The binder covers a mixed surface on its target, a bacterial polymerase nucleotidyl transferase domain-containing protein: exposed hydrophobic side chains on a helix, a nonpolar patch where a strand meets neighbouring helices, and a charged rim. The binder is a helical miniprotein of 66 residues.

Target sequence: MGKQEVINIIRDTKPELAIRYGVERLGLFGSYVRGQQRKRSDIDILVSFNREIDLFDFVDLREYLEARLQHKVDLVMESALKPAIGKRILAEVEYV

Starting binder sequence: LSERQEKAFKYLKEYIKRIRGDKRKFFILMLLMGFKGVSDEEADRIADEMTDEELIELVKEILEEQ

Folding the sequences together gives this model.
């Protein structure tokens, strides 16, 4: 699965995720955005929300994305990014 | 534990088994800063020292609180 296929799937799910979970932005980063993924590479997704969510919602969202993408997903909340480490992710992220 | 809590806990235990490096740290920071109100600097230090056993207990505590 390539970068553009991931972007297309995420774009298609975004309206539902905004309604169900308050997802504001979704971005692709990591090996998939750099084109360095292997066949079984986890898909790195950055997410922001326009409302508070709990840990149950985080689990449900990750499970939903894994089912749609048929790959393991590493879901990172934008609010959890540290300045130094977060700059690298923010510099490469491609928002959908 | 409720059925909802047990399902989420089982899922997160499996996630903890496989996450490593920066991704593991981001997950821990989300828990500490986002759900426990821990400061940025303190959360950074705790995350660097946290064992998988401690992480599993943190997740359980958060699920029980929510």
């Amino acid at each position: 699965m390539g970068k553009q296929e991931v972007i297309n799937i995420i774009r298609d799910t975004k309206p539902e995720l905004a309604i169900r979970y308050g997802v504001e932005r979704l971005g692709l980063f990591g090996s998939y955005v750099r084109g360095q993924q292997r066949k079984r590479s986890d898909i790195d997704i950055l997410v922001s929300f326009n409302r508070e969510i709990d840990l149950f919602d985080f689990v449900d969202l990750r499970e939903y994305l894994e089912a749609r993408l048929q790959h393991k997903v590493d879901l990172v909340m934008e609010s959890a990014l540290k300045p130094a480490i977060g700059k690298r992710i923010l510099a490469e992220v491609e928002y959908v | 534990l409720s059925e909802r809590q047990e399902k989420a806990f089982k899922y997160l235990k499996e996630y903890i088994k496989r996450i490593r490096g920066d991704k593991r740290k981001f997950f821990i920071l989300m828990l500490l800063m986002g759900f426990k109100g821990v400061s940025d600097e303190e959360a950074d230090r705790i995350a660097d020292e946290m064992t998988d056993e401690e992480l599993i207990e943190l997740v359980k505590e958060i699920l029980e609180e929510q």

All structures and binding effects here are computed predictions, not experimental findings. Each variant is built on and compared with the template, the best design so far, which at first is the starting binder.

## Variant 1: positions 18 and 27

The binder's swaps are R to Q at position 18 and F to D at position 27. R18 forms salt bridges with target D42, E66 and D74, while F27 rests against target F58. The predicted consequence is weakened binding. Neither new residue holds a steady contact, so lost charge pairing, lost packing or both may be responsible.

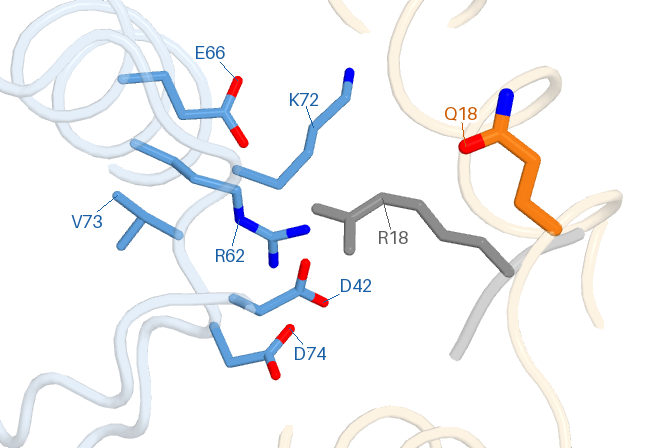
R to Q at position 18, with the old side chain gray, the new one orange, and target residues, including D42, E66 and D74, blue. Throughout, dashed lines are the polar contacts of just the one model drawn; the text counts only contacts that most of the models share.

## Variant 2: positions 26 and 66

F to L at position 26 accompanies Q to R at position 66. F26 lies among target V76, L81, I85 and I89; Q66 hydrogen-bonds to the backbone of target L55. The variant is modelled to bind less strongly than the template. Leucine reaches only L81 and I85, and arginine loses the hydrogen bond, suggesting a looser fit at both sites.

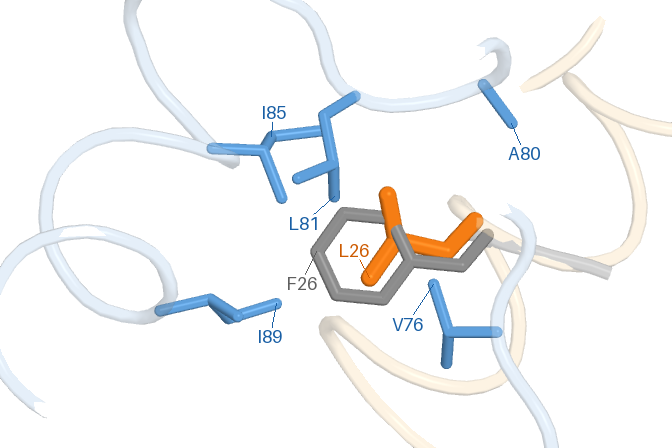
F to L at position 26, beside target V76, L81, I85 and I89.

## Variant 3: positions 26 and 66

F to R at position 26, on that same nonpolar patch, joins Q to R at position 66, beside target D54 and F56. Computed affinity turns out far lower. R26 abandons the patch to pair with target D74, and R66 disengages. Binder R18 and K23 lose their bridges to D74, so the new pair probably just displaces existing ones.

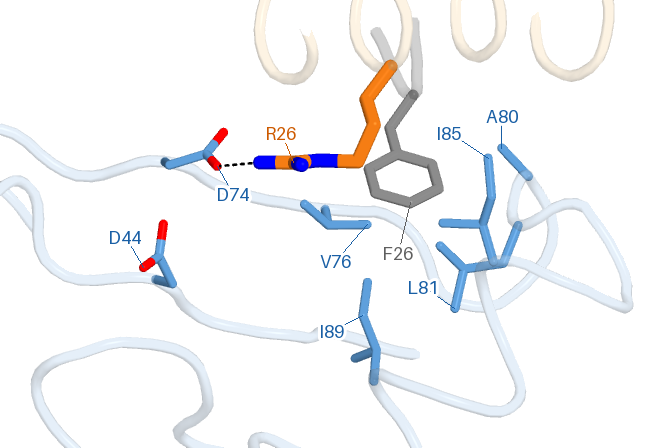
F to R at position 26, with target D74, V76 and I85.

## Variant 4: positions 27 and 40

The swaps are F to Y at position 27, which contacts target F58, and D to N at position 40, which pairs with target K82. Predicted affinity goes down. Y27 has no stable partner and the neutral N40 only grazes K82; either loss could explain the decline.

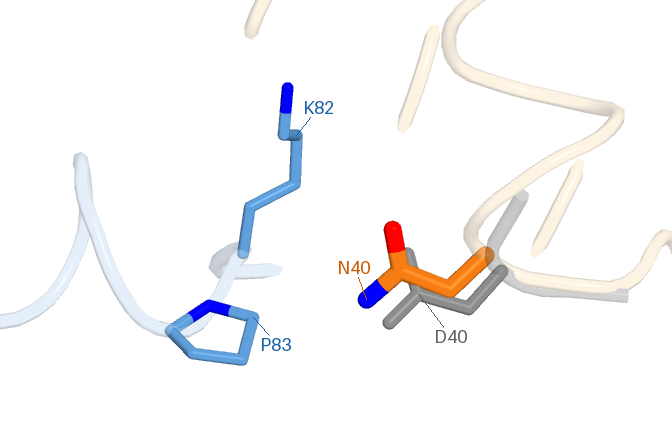
D to N at position 40, near target K82 and P83.

## Variant 5: positions 23 and 26

K to E at position 23 comes with F to K at position 26. K23 bridges target D44 and D74, and F26 covers the nonpolar patch. The modelled result is weakened binding. The binder shifts, with E23 pairing with target K72 and K26 with D74. These bridges apparently cannot repay the contacts surrendered.

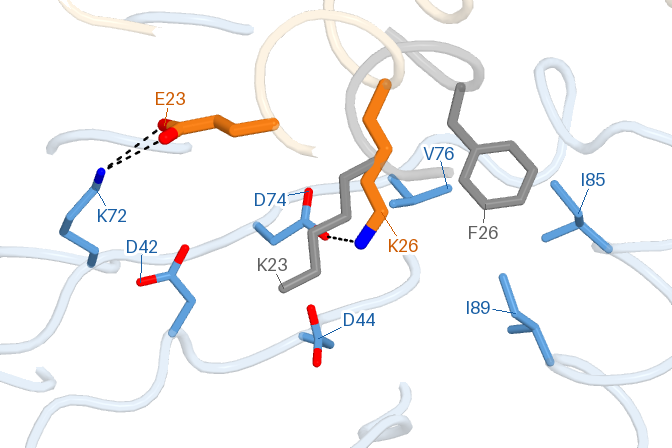
K to E at position 23 and F to K at position 26, with target D44, K72, D74 and V76.

## Variant 6: positions 29 and 44

L to Q at position 29 and D to N at position 44 replace side chains that lean on target K82. The variant is expected to bind less strongly than the template. Q29 merely brushes target A80 and N44 makes no lasting contact, which suggests that packing around K82 is useful.

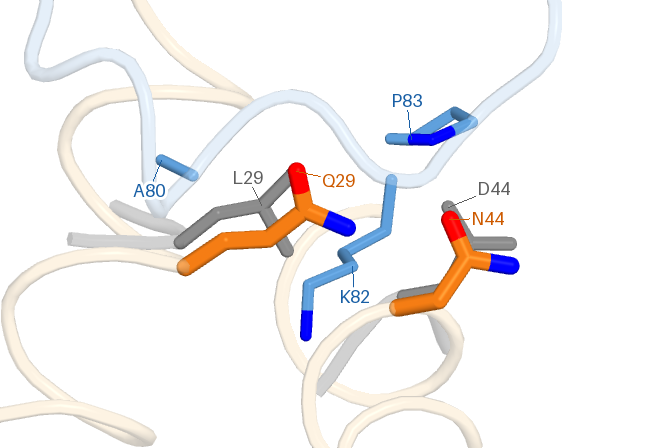
L to Q at position 29 and D to N at position 44, near target A80, K82 and P83.

## Variant 7: positions 18 and 26

R to E at position 18 reverses a charge paired with target D42, E66 and D74, while F to H at position 26 alters the ring on the nonpolar patch. Modelled affinity turns out lower. E18 pairs with target K72 instead, and H26 keeps only target I85. The smaller, more polar ring probably covers the patch poorly, though the charge reversal may contribute.

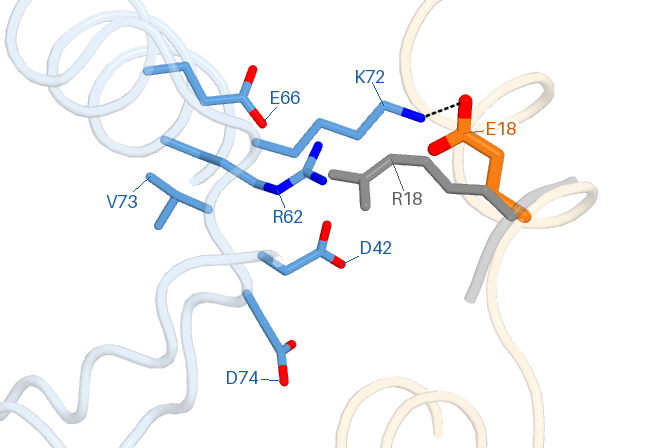
R to E at position 18, among target D42, E66, K72 and D74.

## Variant 8: positions 11 and 27

Y to N at position 11 joins F to Y at position 27. Y11 lies along target V59, R62 and E63 and hydrogen-bonds to E66; F27 meets target F58. Predicted affinity stays about the same, and the template is kept. N11 hydrogen-bonds to R62 and E63, while Y27 scarcely reaches F58. Position 11 seems not to require a ring.

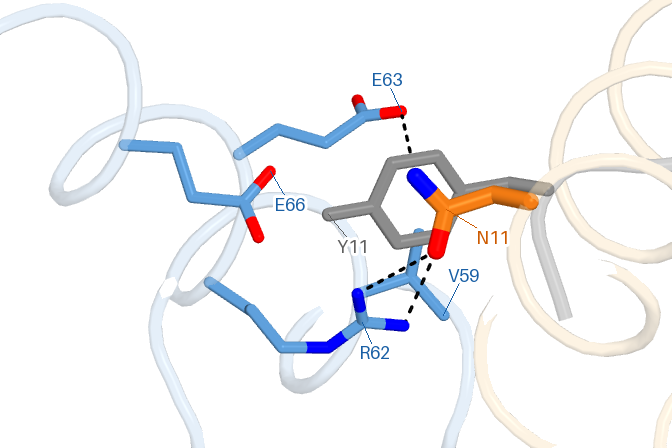
Y to N at position 11, with target V59, R62, E63 and E66.

## Variant 9: positions 11 and 31

Y to F at position 11 removes the hydroxyl bonded to target E66, and L to P at position 31 replaces a neighbour of target L55. The predicted consequence is greatly weakened binding. No reliable arrangement of the complex emerges, so contacts cannot explain this. Proline lacks a backbone NH and plausibly disrupts the binder's second helix.

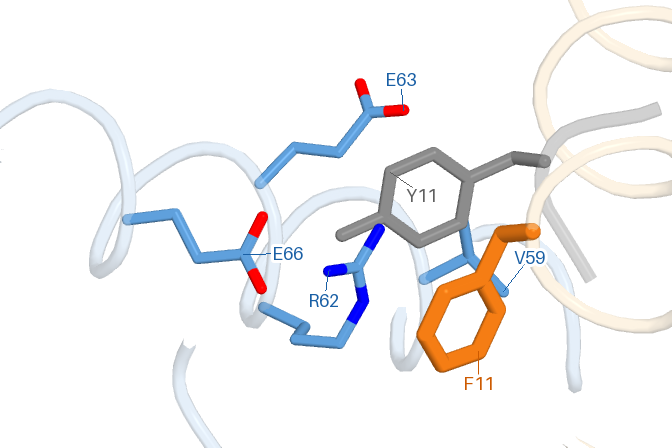
Y to F at position 11, with target V59, R62, E63 and E66.

## Variant 10: positions 35 and 63

The swaps are F to H at position 35, which touches target D54 and L55, and L to R at position 63, which touches target L55 and F56. The variant is computed to bind far less strongly than the template. Its placement is uncertain, but polar groups are likely ill suited to the greasy surface around L55.

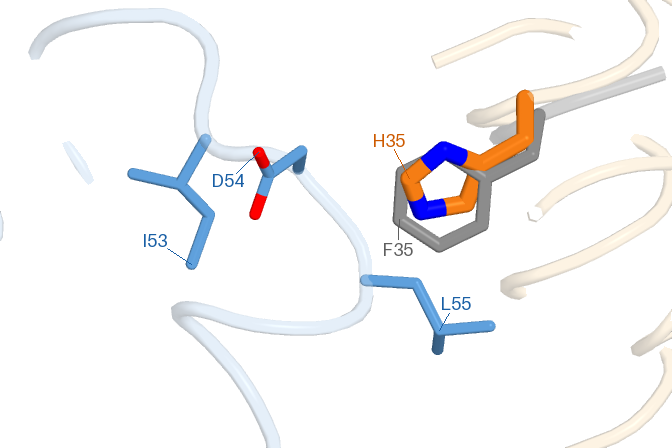
F to H at position 35, near target I53, D54 and L55.

## Variant 11: positions 5 and 34

Q to L at position 5 accompanies G to T at position 34. Q5 sits against target F56, and G34 has no steady partner. Predicted affinity turns out higher, and this variant becomes the template. L5 keeps the F56 contact, T34 reaches target M77, and binder R4 gains a bridge to target D57. That bridge also appears in poorer variants, so added nonpolar contact is the likelier cause.

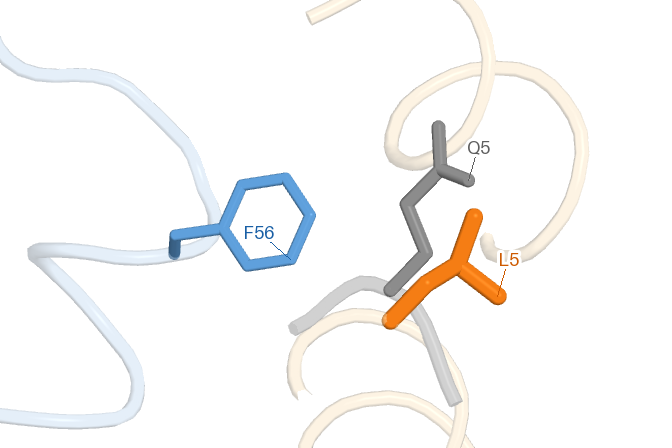
Q to L at position 5, beside target F56.

## Variant 12: positions 6 and 15

E to R at position 6, which has no regular target contact, joins Y to R at position 15, which rests on target R62. Predicted affinity goes up, and both swaps enter the template. R6 remains unengaged and R15 only skims target D74 and L75, so the contacts explain little. Extra positive charge may suit the acidic rim.

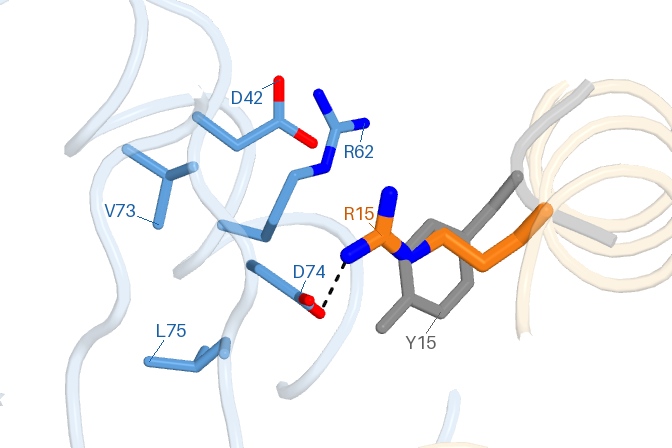
Y to R at position 15, with target R62, D74 and L75.

## Variant 13: positions 18 and 26

R to K at position 18 comes with F to K at position 26. R18 now lies near the like-charged target K72, while F26 still covers the nonpolar patch. The computed consequence is greatly weakened binding. K18 finds no partner; K26 touches target V76 and pairs with D74, as binder K23 loses its bridges to target D44 and D74. Losing the ring's packing is again a likely cost.

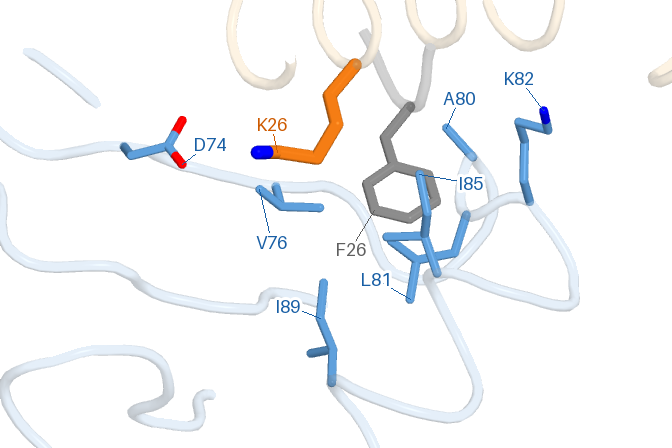
F to K at position 26, with target D74, V76, L81 and I85.

## Variant 14: positions 30 and 66

The swaps are M to W at position 30, which contacts target F58 and M77, and Q to F at position 66, which bonds to the target's L55 backbone. The variant is predicted to bind far less strongly than the template. W30 additionally reaches L55, but binder T34 loses M77 and F66 lacks the hydrogen bond. Crowding or the missing bond may outweigh the added contact.

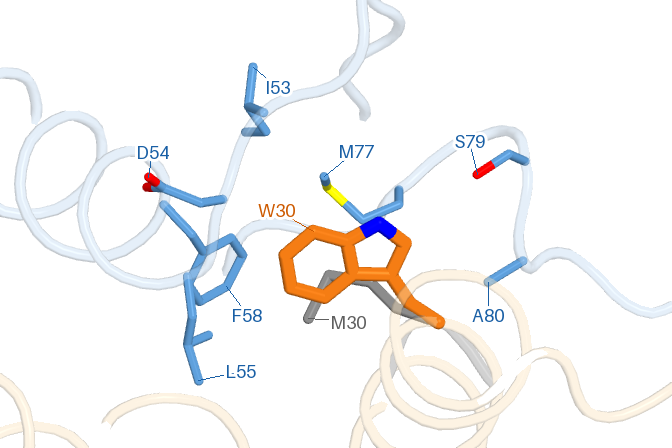
M to W at position 30, among target L55, F58 and M77.

## Variant 15: positions 26 and 66

F to N at position 26, on the nonpolar patch, joins Q to R at position 66, the partner of the target's L55 backbone. Expected affinity turns out lower. R66 trades that hydrogen bond for a salt bridge with target D54, and N26 hardly meets the patch, probably being too short and polar.

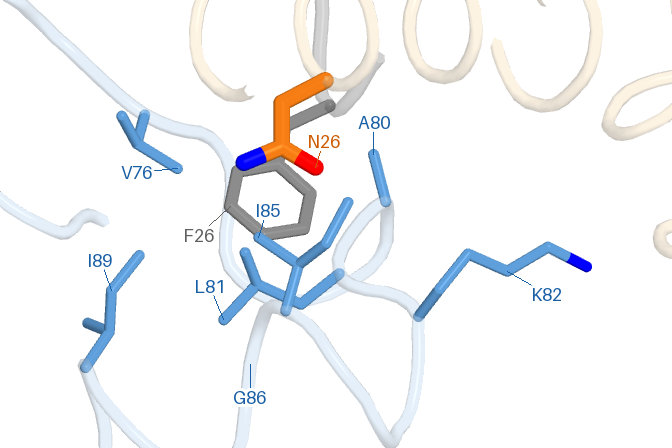
F to N at position 26, near target A80, L81, I85 and I89.

## Variant 16: positions 4 and 31

R to M at position 4 accompanies L to W at position 31. R4 lies on target F56 and bridges D57 and D60; L31 abuts target L55. Predicted affinity goes down sharply. No dependable binding geometry is found. Methionine cannot form salt bridges, and tryptophan may be too bulky beside L55.

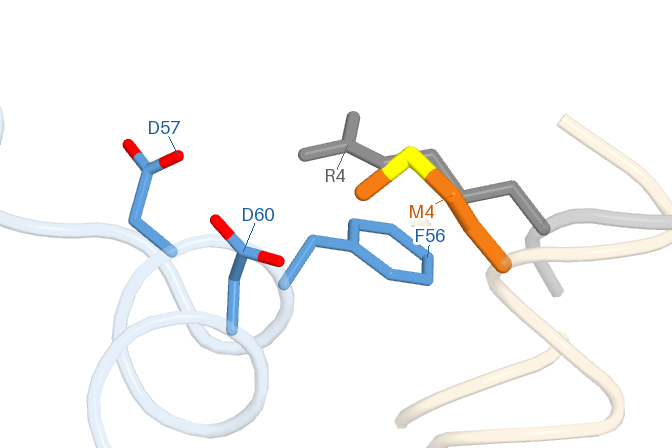
R to M at position 4, with target F56, D57 and D60.

## Variant 17: positions 12 and 26

L to F at position 12 enlarges a residue touching target L55 and V59, and F to T at position 26 shrinks the one on the nonpolar patch. The modelled consequence is weakened binding. F12 keeps the same partners, whereas T26 reaches only target A80, making the uncovered patch the more likely cause.

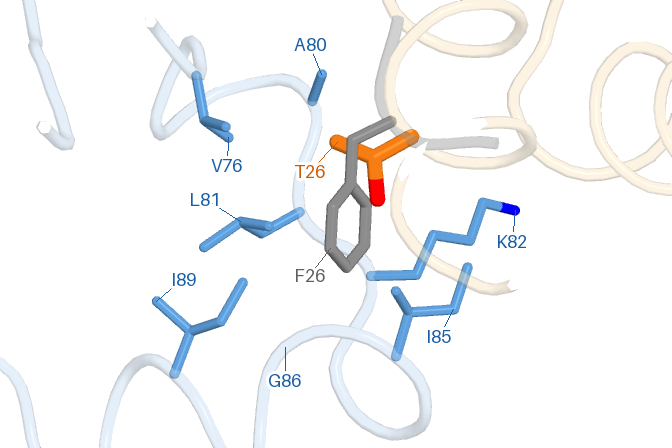
F to T at position 26, near target V76, A80, L81 and I85.

## Variant 18: positions 11 and 23

The swaps are Y to A at position 11, which contacts target V59 and R62, and K to M at position 23, which bridges target D44 and D74. The variant is predicted to bind more strongly than the template and replaces it. M23 settles against target F29, D74 and V76. A11 makes only glancing contact, while binder R15 now lies against R62. Methionine may bury more cheaply than lysine, and alanine may give R15 room.

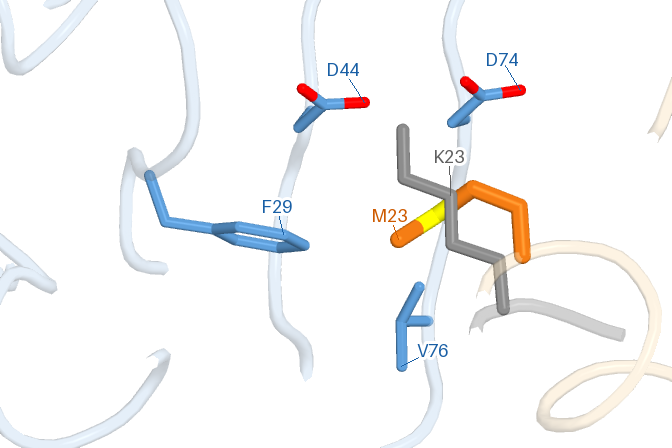
K to M at position 23, with target F29, D44, D74 and V76.

## Variant 19: positions 4 and 29

R to I at position 4 joins L to W at position 29. R4 touches target F56 and pairs with D57; L29 leans on target K82. Computed affinity goes down steeply. The binder cannot be placed with confidence, so the lost charge and added bulk are only candidate explanations.

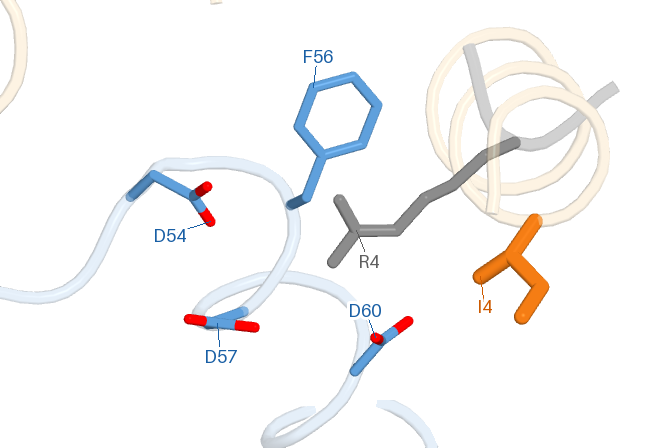
R to I at position 4, laid onto the template's pose, with target F56, D57 and D60.

## What the target wants

The best design is variant 18, predicted to bind far more strongly than the start. It carries L5, R6, A11, R15, M23 and T34, introduced in pairs, so individual contributions remain unresolved.

Final binder sequence: LSERLRKAFKALKERIKRIRGDMRKFFILMLLMTFKGVSDEEADRIADEMTDEELIELVKEILEEQ

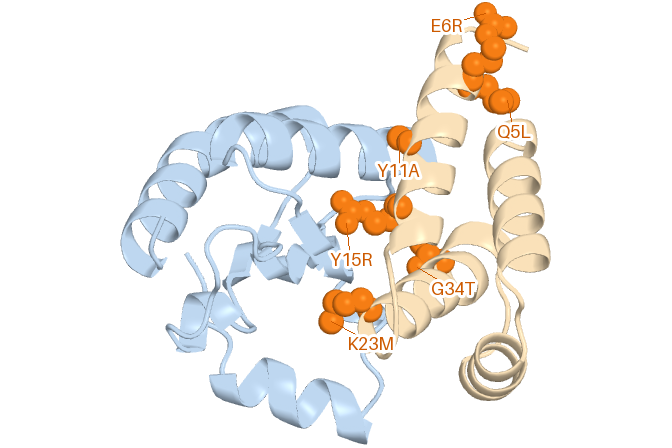
The final complex, with the target pale blue, the binder pale orange, and side chains that differ from the start as orange spheres.

The predictions favor a closely fitted hydrophobic core. Binder F26 covers target V76, L81, I85 and I89, and every variant replacing it fares worse, though always alongside another swap. Binder L5, A8, L12, L31, F35, I62 and L63 surround target L55 and F56. Moderately sized side chains complete the fit: binder M30 and T34 on target M77, M23 on target F29 and V76, and L29 on target K82.

At the rim, the predictions favor arginines facing acids: binder R4 with target D57, R15 with target E66 and D74, and R18 with target D42. They also favor keeping binder Q66 bonded to the target's L55 backbone, while position 11 can be small.

They disfavor smaller or polar residues at binder position 26, even when a salt bridge results. Less certainly, they disfavor proline at 31, tryptophan at 29 to 31, and polar replacements at 35 and 63.